Side-chain preferences of a nanobody against a DUF5318 protein

A loop histidine stands out in the site studied here on a DUF5318 domain-containing protein from Actinomycetota, a surface it shares with a helical glutamate, aromatic strand residues and a pair of prolines. All structures and binding outcomes below are computational predictions, not measurements.

Target sequence: MDYRLLREATLAGVRAGRIPRSDACDAHPELLRAARSYSEKTAEPCPLCGEGLLALVRYVFGPRLPPSGRCVATTGDWERIRRRKGDFTCYVVEVCPDCSWNHLRSRFGVAGCG

Starting nanobody sequence: EVQLVESGGGVVQPGGSLRLSCAASGFTLKYYANYWYRQAAGIERELIASINFLGMTNYVDSVKGRFTISRDNSENTMYLQMNSLRAEDTGLYYCAAAKITDSDPVEIDYWGQGTLVTVSS

Structure prediction before any mutation:
């Protein structure tokens, strides 16, 4: 699942003043910590502040994981989860560590092979 | 003073719908993981739905496709839309919040007092 249309609608709302900037730049402290530490860095500038580069953070749902999701800091940690038996769902979140912009980017399922 | 107050319970026919609300005061709901639990007579309270700080949702198999959890951050309120209700859905419904978002088992910090849902013909 791709959140591009919803992301662009949110950005348009912020730029038009329909959505307060503080409502879009409200990344949870846990998310900011992951984004600053070991998460995948991109070369994409933040769509709101233009100063920071976006980081990607993964949250995973599935068997033997917390019901609110497991924050997965690295691609290696994600690969270990994918080897587990069961079906998993991964959400990818973009985060600006400078202004706290955050938005869902994608969601996909992965069948594990044990 | 921290409170979670459920509302919207009642009596409904099988196949019907109800919308439960959970209003939070004294803390900001979106900085917590938010949950709905239910308790039928003679069994332990069970987790049925969750929504985290990013709006990521999860459901137990018995309610998937019928129930929808949501949150309105501007109202500091969480909801449970229950469709296609069955007799097995009868029970006391609790909202809950947990500060630690990735613990297993879940360590609930705040509970509501519950709202009763009765599904009968």
């Amino acid at each position: 699942m791709d959140y591009r249309l919803l992301r662009e609608a949110t950005l348009a709302g912020v730029r038009a003043g329909r959505i307060p900037r503080s409502d879009a730049c409200d990344a949870h402290p846990e998310l900011l910590r992951a984004a600053r530490s070991y998460s995948e860095k991109t070369a994409e500038p933040c769509p709101l502040c233009g100063e920071g580069l976006l980081a990607l953070v993964r949250y995973v749902f599935g068997p033997r994981l917390p019901p609110s999701g497991r924050c997965v800091a690295t691609t290696g940690d994600w690969e270990r989860i994918r080897r587990r038996k069961g079906d998993f769902t991964c959400y990818v979140v973009e985060v600006c560590p400078d202004c706290s912009w955050n938005h869902l980017r994608s969601r996909f399922g992965v069948a594990g092979c044990g | 003073e921290v409170q979670l107050v459920e509302s919207g319970g009642g009596v409904v026919q099988p196949g019907g719908s109800l919308r439960l609300s959970c209003a939070a005061s004294g803390f900001t709901l979106k900085y917590y993981a938010n949950y709905w639990y239910r308790q039928a007579a003679g069994i332990e309270r069970e987790l049925i739905a969750s929504i985290n700080f990013l709006g990521m949702t999860n459901y137990v198999d018995s309610v998937k496709g019928r129930f929808t959890i949501s949150r309105d951050n501007s109202e500091n309120t969480m909801y449970l839309q229950m469709n296609s209700l069955r007799a097995e859905d009868t029970g006391l419904y609790y909202c809950a919040a947990a500060k630690i978002t990735d613990s297993d088992p879940v360590e609930i910090d705040y509970w509501g007092q519950g709202t009763l849902v009765t599904v009968s013909s």

Numbering is sequential along each chain and follows no antibody scheme. Each variant is compared with the working design, the best so far, which is initially the starting nanobody.

Thr101Lys replaces a CDR3 threonine that hydrogen bonds to target Glu30. Carrying it, the binder is predicted to bind worse than the working design. No reliable pose emerges to explain why lysine fails to profit from the nearby acid.

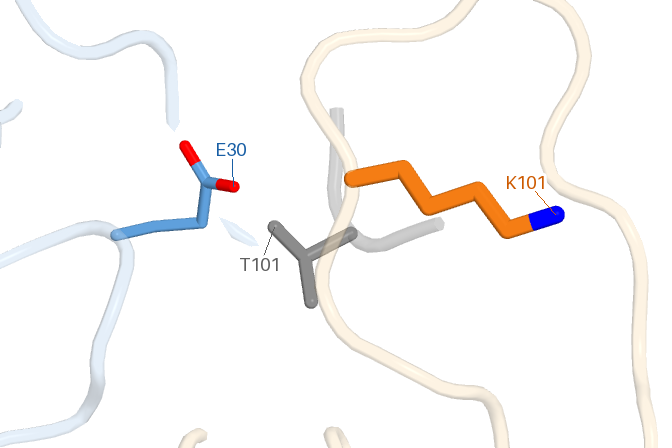
Thr101Lys beside target Glu30, with the old side chain gray, the new one orange and target residues blue. Here and below, any dashes link polar atoms that lie close in one sampled model; only those that persist from model to model count as bonds in the text.

Met56Glu alters a CDR2 methionine that rests against target Tyr59, Phe61, Tyr91 and Leu104. The predicted affinity falls far below that of the working design. The pose is uncertain, but burying a charge in this hydrophobic patch is probably costly.

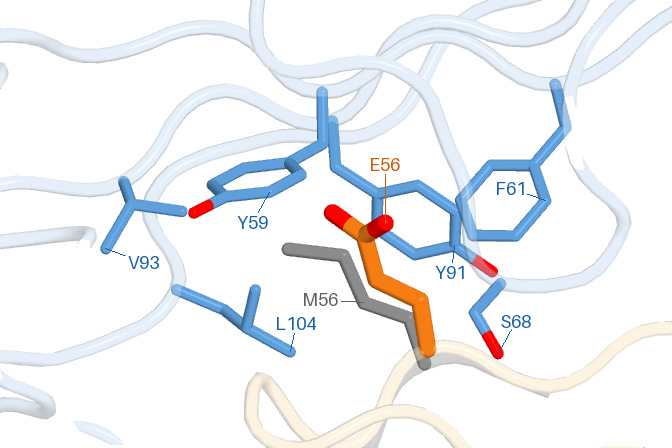
Met56Glu with target Tyr59, Phe61, Tyr91 and Leu104.

Leu54Ala shortens a CDR2 side chain touching target Leu31, Tyr59 and Val93. It leaves the nanobody a stronger predicted binder and joins the working design. Alanine only grazes target Leu104, but binder Phe53 gains contact with target Leu31, and binder Thr57 forms a backbone hydrogen bond to target Tyr91. Although binder Asn58 loses its bond to target Pro67, the smaller residue may let the loop settle more favorably.

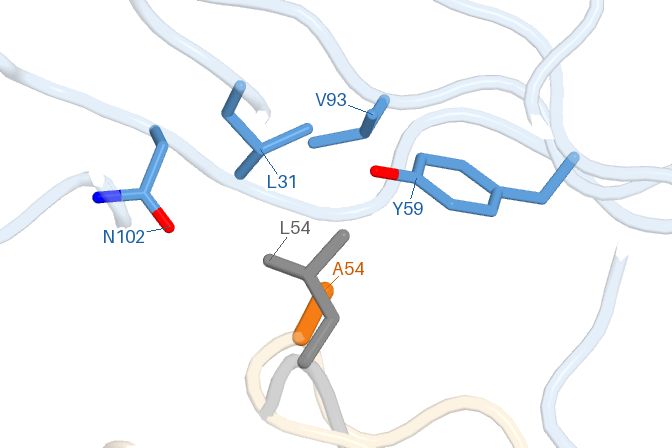
Leu54Ala with target Leu31, Tyr59 and Val93.

Asp102Pro changes a CDR3 residue in light contact with target Pro66, Gly69 and Arg70. Predicted binding goes down. Proline brushes target Glu30 and Arg33, while binder Tyr35 and Asn52 lose their hydrogen bonds to target Ser68, suggesting a shift in the binder's position.

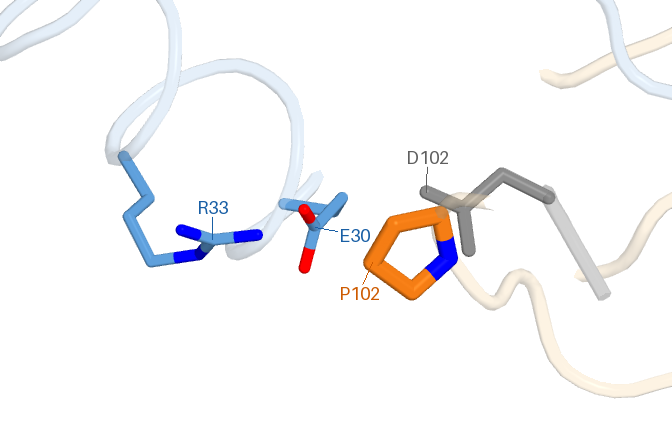
Asp102Pro with target Glu30 and Arg33.

Met56Glu recurs, now alongside Ala54, again removing the methionine from target Tyr59, Phe61, Tyr91 and Leu104. With it, the binder is expected to bind far worse. No dependable pose results, and the patch presumably remains inhospitable to charge.

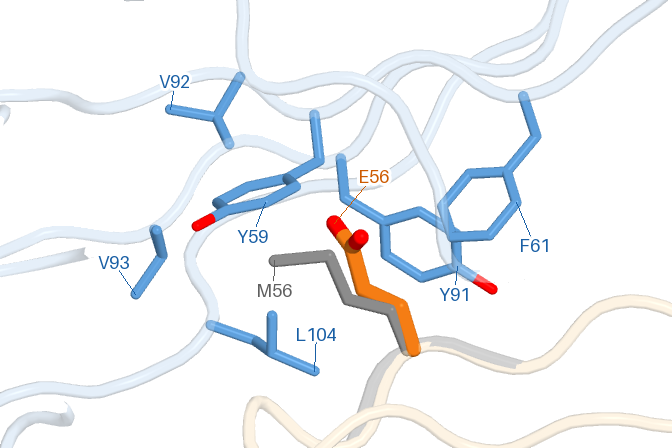
Met56Glu with target Tyr59, Phe61, Tyr91 and Val93.

Asp102Glu lengthens the acid that skirts target Pro66, Gly69 and Arg70. The computed affinity roughly equals that of the working design, which keeps aspartate. Glutamate forms a salt bridge with target Arg70 but also approaches target Glu30, so attraction and repulsion may cancel.

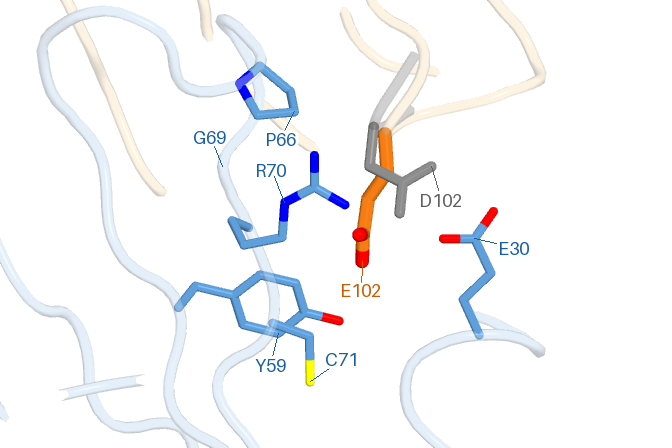
Asp102Glu with target Glu30, Pro66 and Arg70.

Phe53Leu removes a CDR2 ring lying against target His28, Leu31 and Tyr59. It leaves a much weaker predicted binder, with no trustworthy pose. Hydrophobicity alone seems insufficient here, perhaps because leucine lacks the ring's broad face.

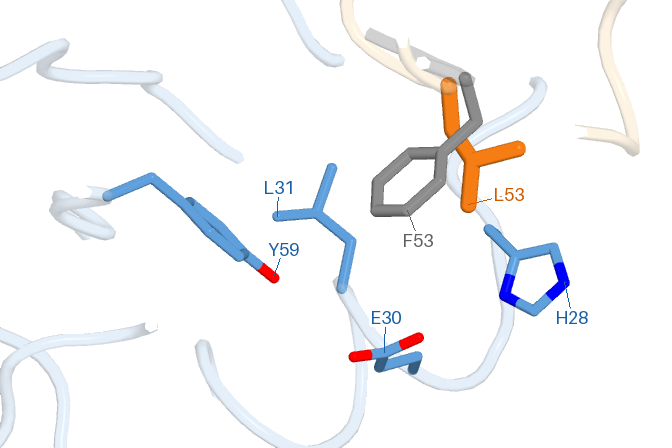
Phe53Leu with target His28, Leu31 and Tyr59.

Thr101Leu exchanges the threonine bonded to target Glu30 for a nonpolar residue. Modelled binding stays about level, and the substitution is not kept. Leucine meets target His28 and makes a backbone hydrogen bond to target Ser68, possibly offsetting the loss of both the Glu30 bond and binder Tyr35's bond to Ser68.

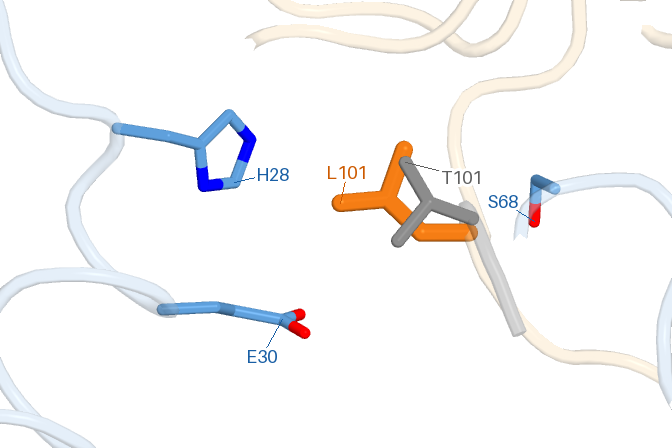
Thr101Leu with target His28, Glu30 and Ser68.

Met56Trp puts a large aromatic where methionine meets target Tyr59, Phe61, Tyr91 and Leu104. Carrying it, the binder is predicted to bind far worse and cannot be placed reliably. Taken with the glutamate variants, this suggests that the patch needs a nonpolar side chain that is also slim or flexible.

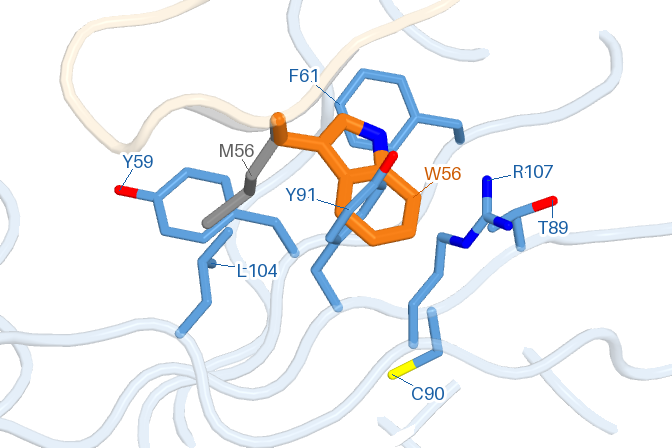
Met56Trp with target Tyr59, Phe61, Tyr91 and Leu104.

Ser103Phe enlarges a CDR3 serine that grazes target Pro66 and Pro67. The resulting affinity is predicted to trail that of the working design. The ring finds no stable partner, and the hydrogen bonds from binder Tyr35 to target Ser68 and binder Thr101 to target Glu30 disappear, so its bulk may disturb neighboring contacts.

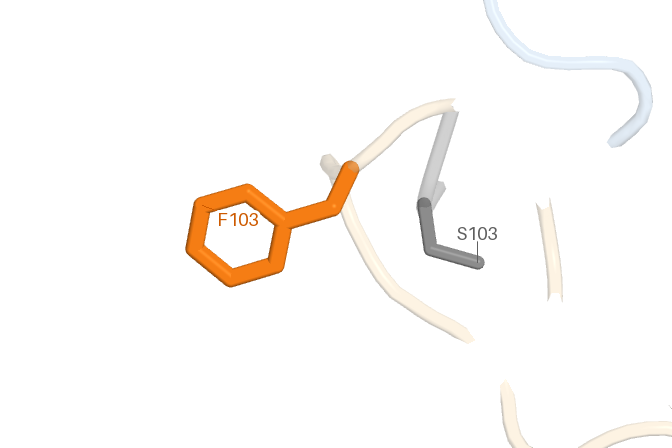
Ser103Phe, with no target residue near enough to draw.

Thr101His offers an imidazole in place of the hydroxyl bonded to target Glu30. It leaves an about equally good binder in the prediction, and threonine stays. Histidine preserves that bond, leans on Glu30 and adds a backbone hydrogen bond to target Ser68. The added contacts bring no evident benefit.

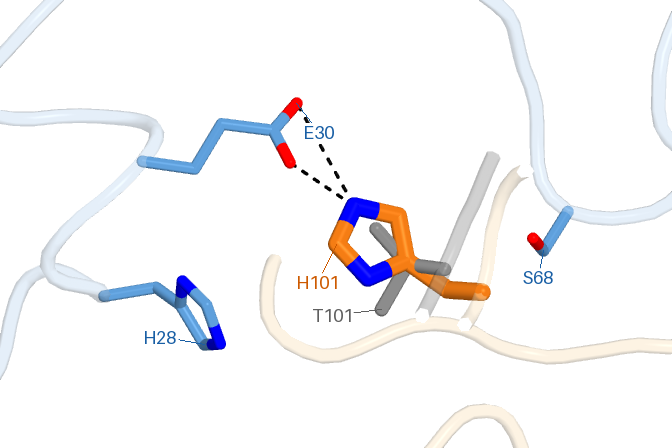
Thr101His with target His28, Glu30 and Ser68.

Asp102Ile makes the residue bordering target Pro66, Gly69 and Arg70 hydrophobic. Computed binding drops sharply, and the pose is unresolved. Since glutamate is tolerated and proline is not, an acid near target Arg70 may matter more than aspartate's faint contacts imply.

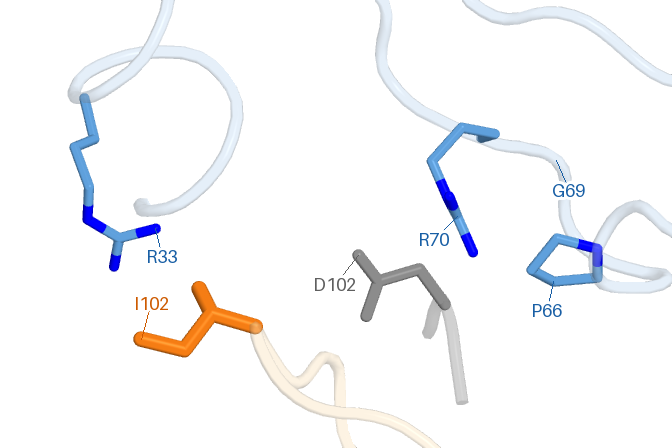
Asp102Ile with target Arg33, Pro66, Gly69 and Arg70.

Thr101Asp introduces an acid where threonine bonds to target Glu30. With this substitution, the binder is expected to bind far worse. Aspartate makes only glancing contact with target Ser68, which loses its bond to binder Tyr35. Repulsion from target Glu30 is a likely cause.

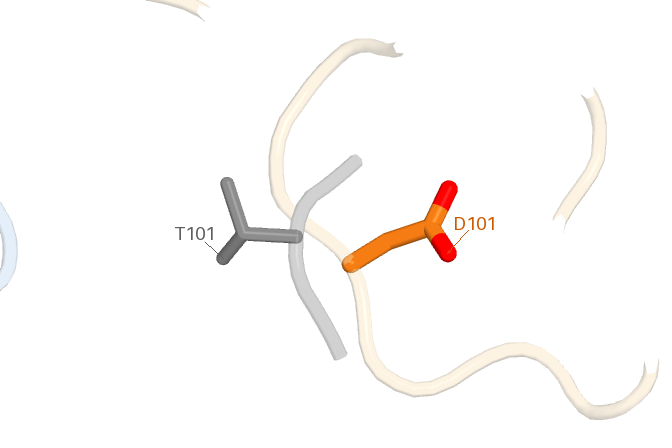
Thr101Asp, with no target residue within drawing range.

Phe53Val places a small branched residue where the ring contacts target His28, Leu31 and Tyr59. The predicted affinity lags far behind that of the working design, and no convincing pose is found. Like leucine, valine probably cannot fill the ring's space.

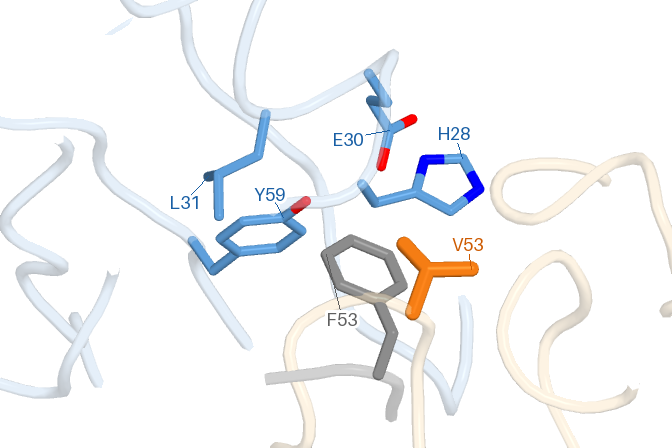
Phe53Val with target His28, Leu31 and Tyr59.

Tyr35Trp replaces the CDR1 tyrosine that hydrogen bonds to target Ser68. It leaves a comparable predicted binder and is not adopted. Tryptophan lies against target Pro67 and Ser68, but binder Ser50 and Asn52 lose their bonds to that loop's backbone, and binder Phe53 parts from target Tyr59. Gains and losses appear to balance.

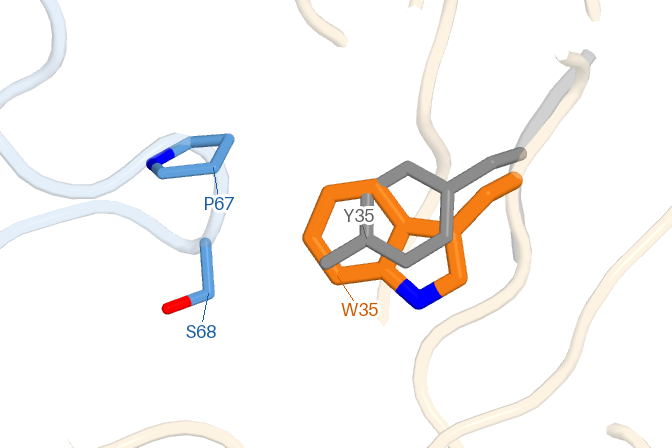
Tyr35Trp with target Pro67 and Ser68.

Lys99Glu reverses the charge of a CDR3 residue with no lasting target contact. Predicted binding holds roughly steady, and lysine is retained. Glutamate finds no partner either, which probably explains the indifference.

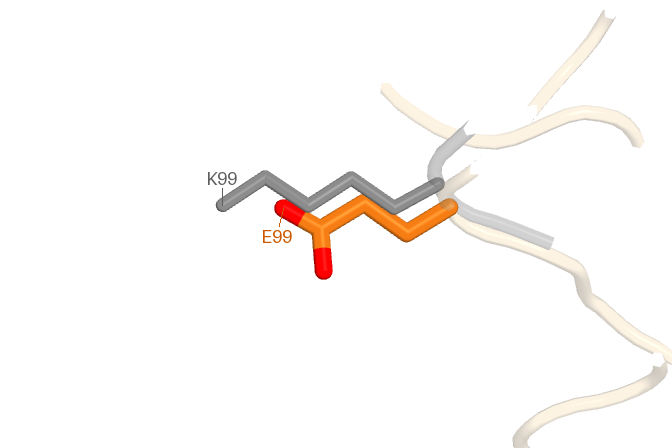
Lys99Glu, with no target residue close enough to show.

Thr101Gly deletes the side chain bonded to target Glu30. Carrying it, the binder is modelled as binding worse. Glycine merely brushes target Ser68, and binder Tyr35 loses its bond there. Unlike leucine or histidine, glycine seems to offer too little in exchange for threonine's contact.

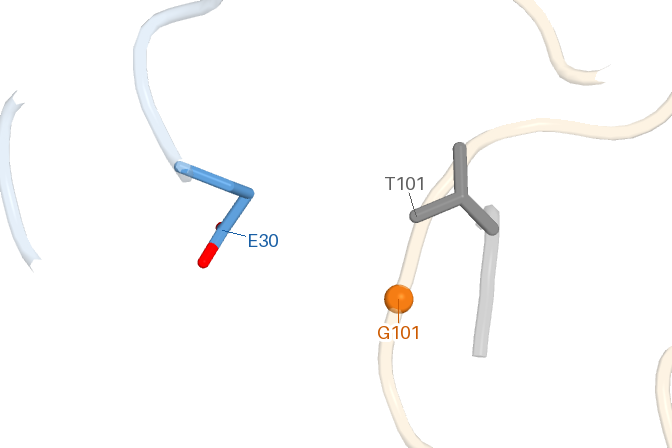
Thr101Gly with target Glu30.

Asn58Val changes a CDR2 asparagine resting on target Phe61. The computed affinity falls far short of the working design's. Valine still touches Phe61, but binder Tyr35, Ser50 and Asn52 lose their hydrogen bonds to the target loop at Pro67 and Ser68. Asparagine may support this network, although similar losses are tolerated with Tyr35Trp, so the explanation is incomplete.

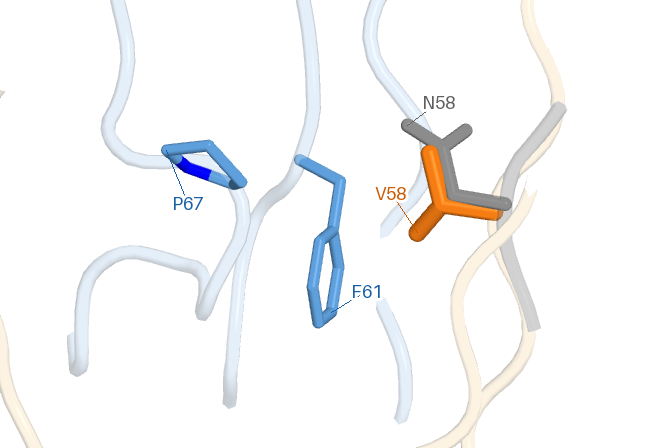
Asn58Val with target Phe61 and Pro67.

Asn52Ile substitutes a hydrophobic residue for the CDR2 asparagine bonded to the backbone of target Ser68. It leaves a far stronger predicted binder and enters the working design. Isoleucine nestles against target Phe61 and Ser68, while binder Tyr31 and Ile100 gain contact with target His28, and Ile100 also with target Glu30. Binder Tyr35 and Thr101 give up their hydrogen bonds, and binder Met56 leaves target Leu104. Fuller burial of the aromatic patch plausibly outweighs these losses.

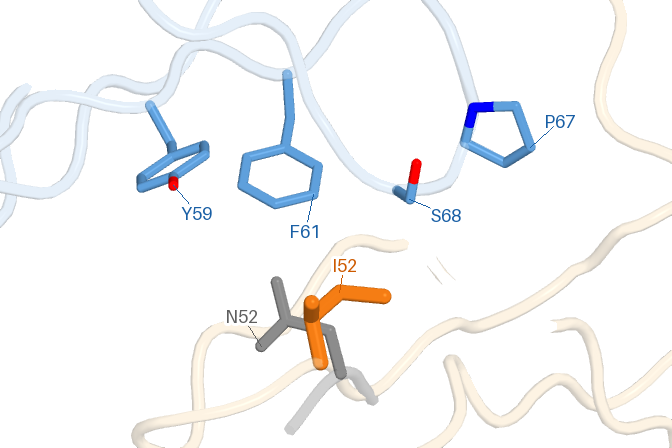
Asn52Ile with target Tyr59, Phe61, Pro67 and Ser68.

The best design overall combines Leu54Ala and Asn52Ile. It is predicted to bind far better than the starting nanobody, through a confidently modelled interface.

Final sequence: EVQLVESGGGVVQPGGSLRLSCAASGFTLKYYANYWYRQAAGIERELIASIIFAGMTNYVDSVKGRFTISRDNSENTMYLQMNSLRAEDTGLYYCAAAKITDSDPVEIDYWGQGTLVTVSS

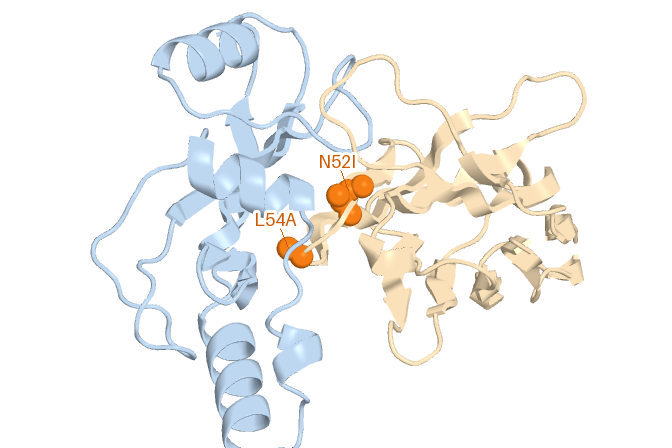
The final complex, with the target pale blue, the binder pale orange and the side chains from Asn52Ile and Leu54Ala as orange spheres.

The predictions favor a binder whose CDR2 fits closely over the target's hydrophobic strand residues. This means isoleucine at 52 against target Phe61, an aromatic ring at 53 against target His28, Leu31 and Tyr59, a small residue at 54 beside target Val93, and methionine at 56 among target Tyr59, Phe61 and Tyr91. Binder Thr57 hydrogen bonds to target Tyr91, and asparagine is preferred to valine at 58. Around this core, binder Tyr31 and Ile100 contact target His28, and binder Tyr35, Leu47 and Val106 contact target Pro67. Binder Lys30 and Asp104 form salt bridges with target Asp26 and Arg70, respectively, though no variant tests either.

In CDR3, the predictions favor an acid at 102 and, as sampled before Asn52Ile, threonine, leucine or histidine at 101. They argue against charge or glycine at 101, proline or isoleucine at 102, phenylalanine at 103, smaller aliphatic residues at 53, and an acid or a bulky ring at 56.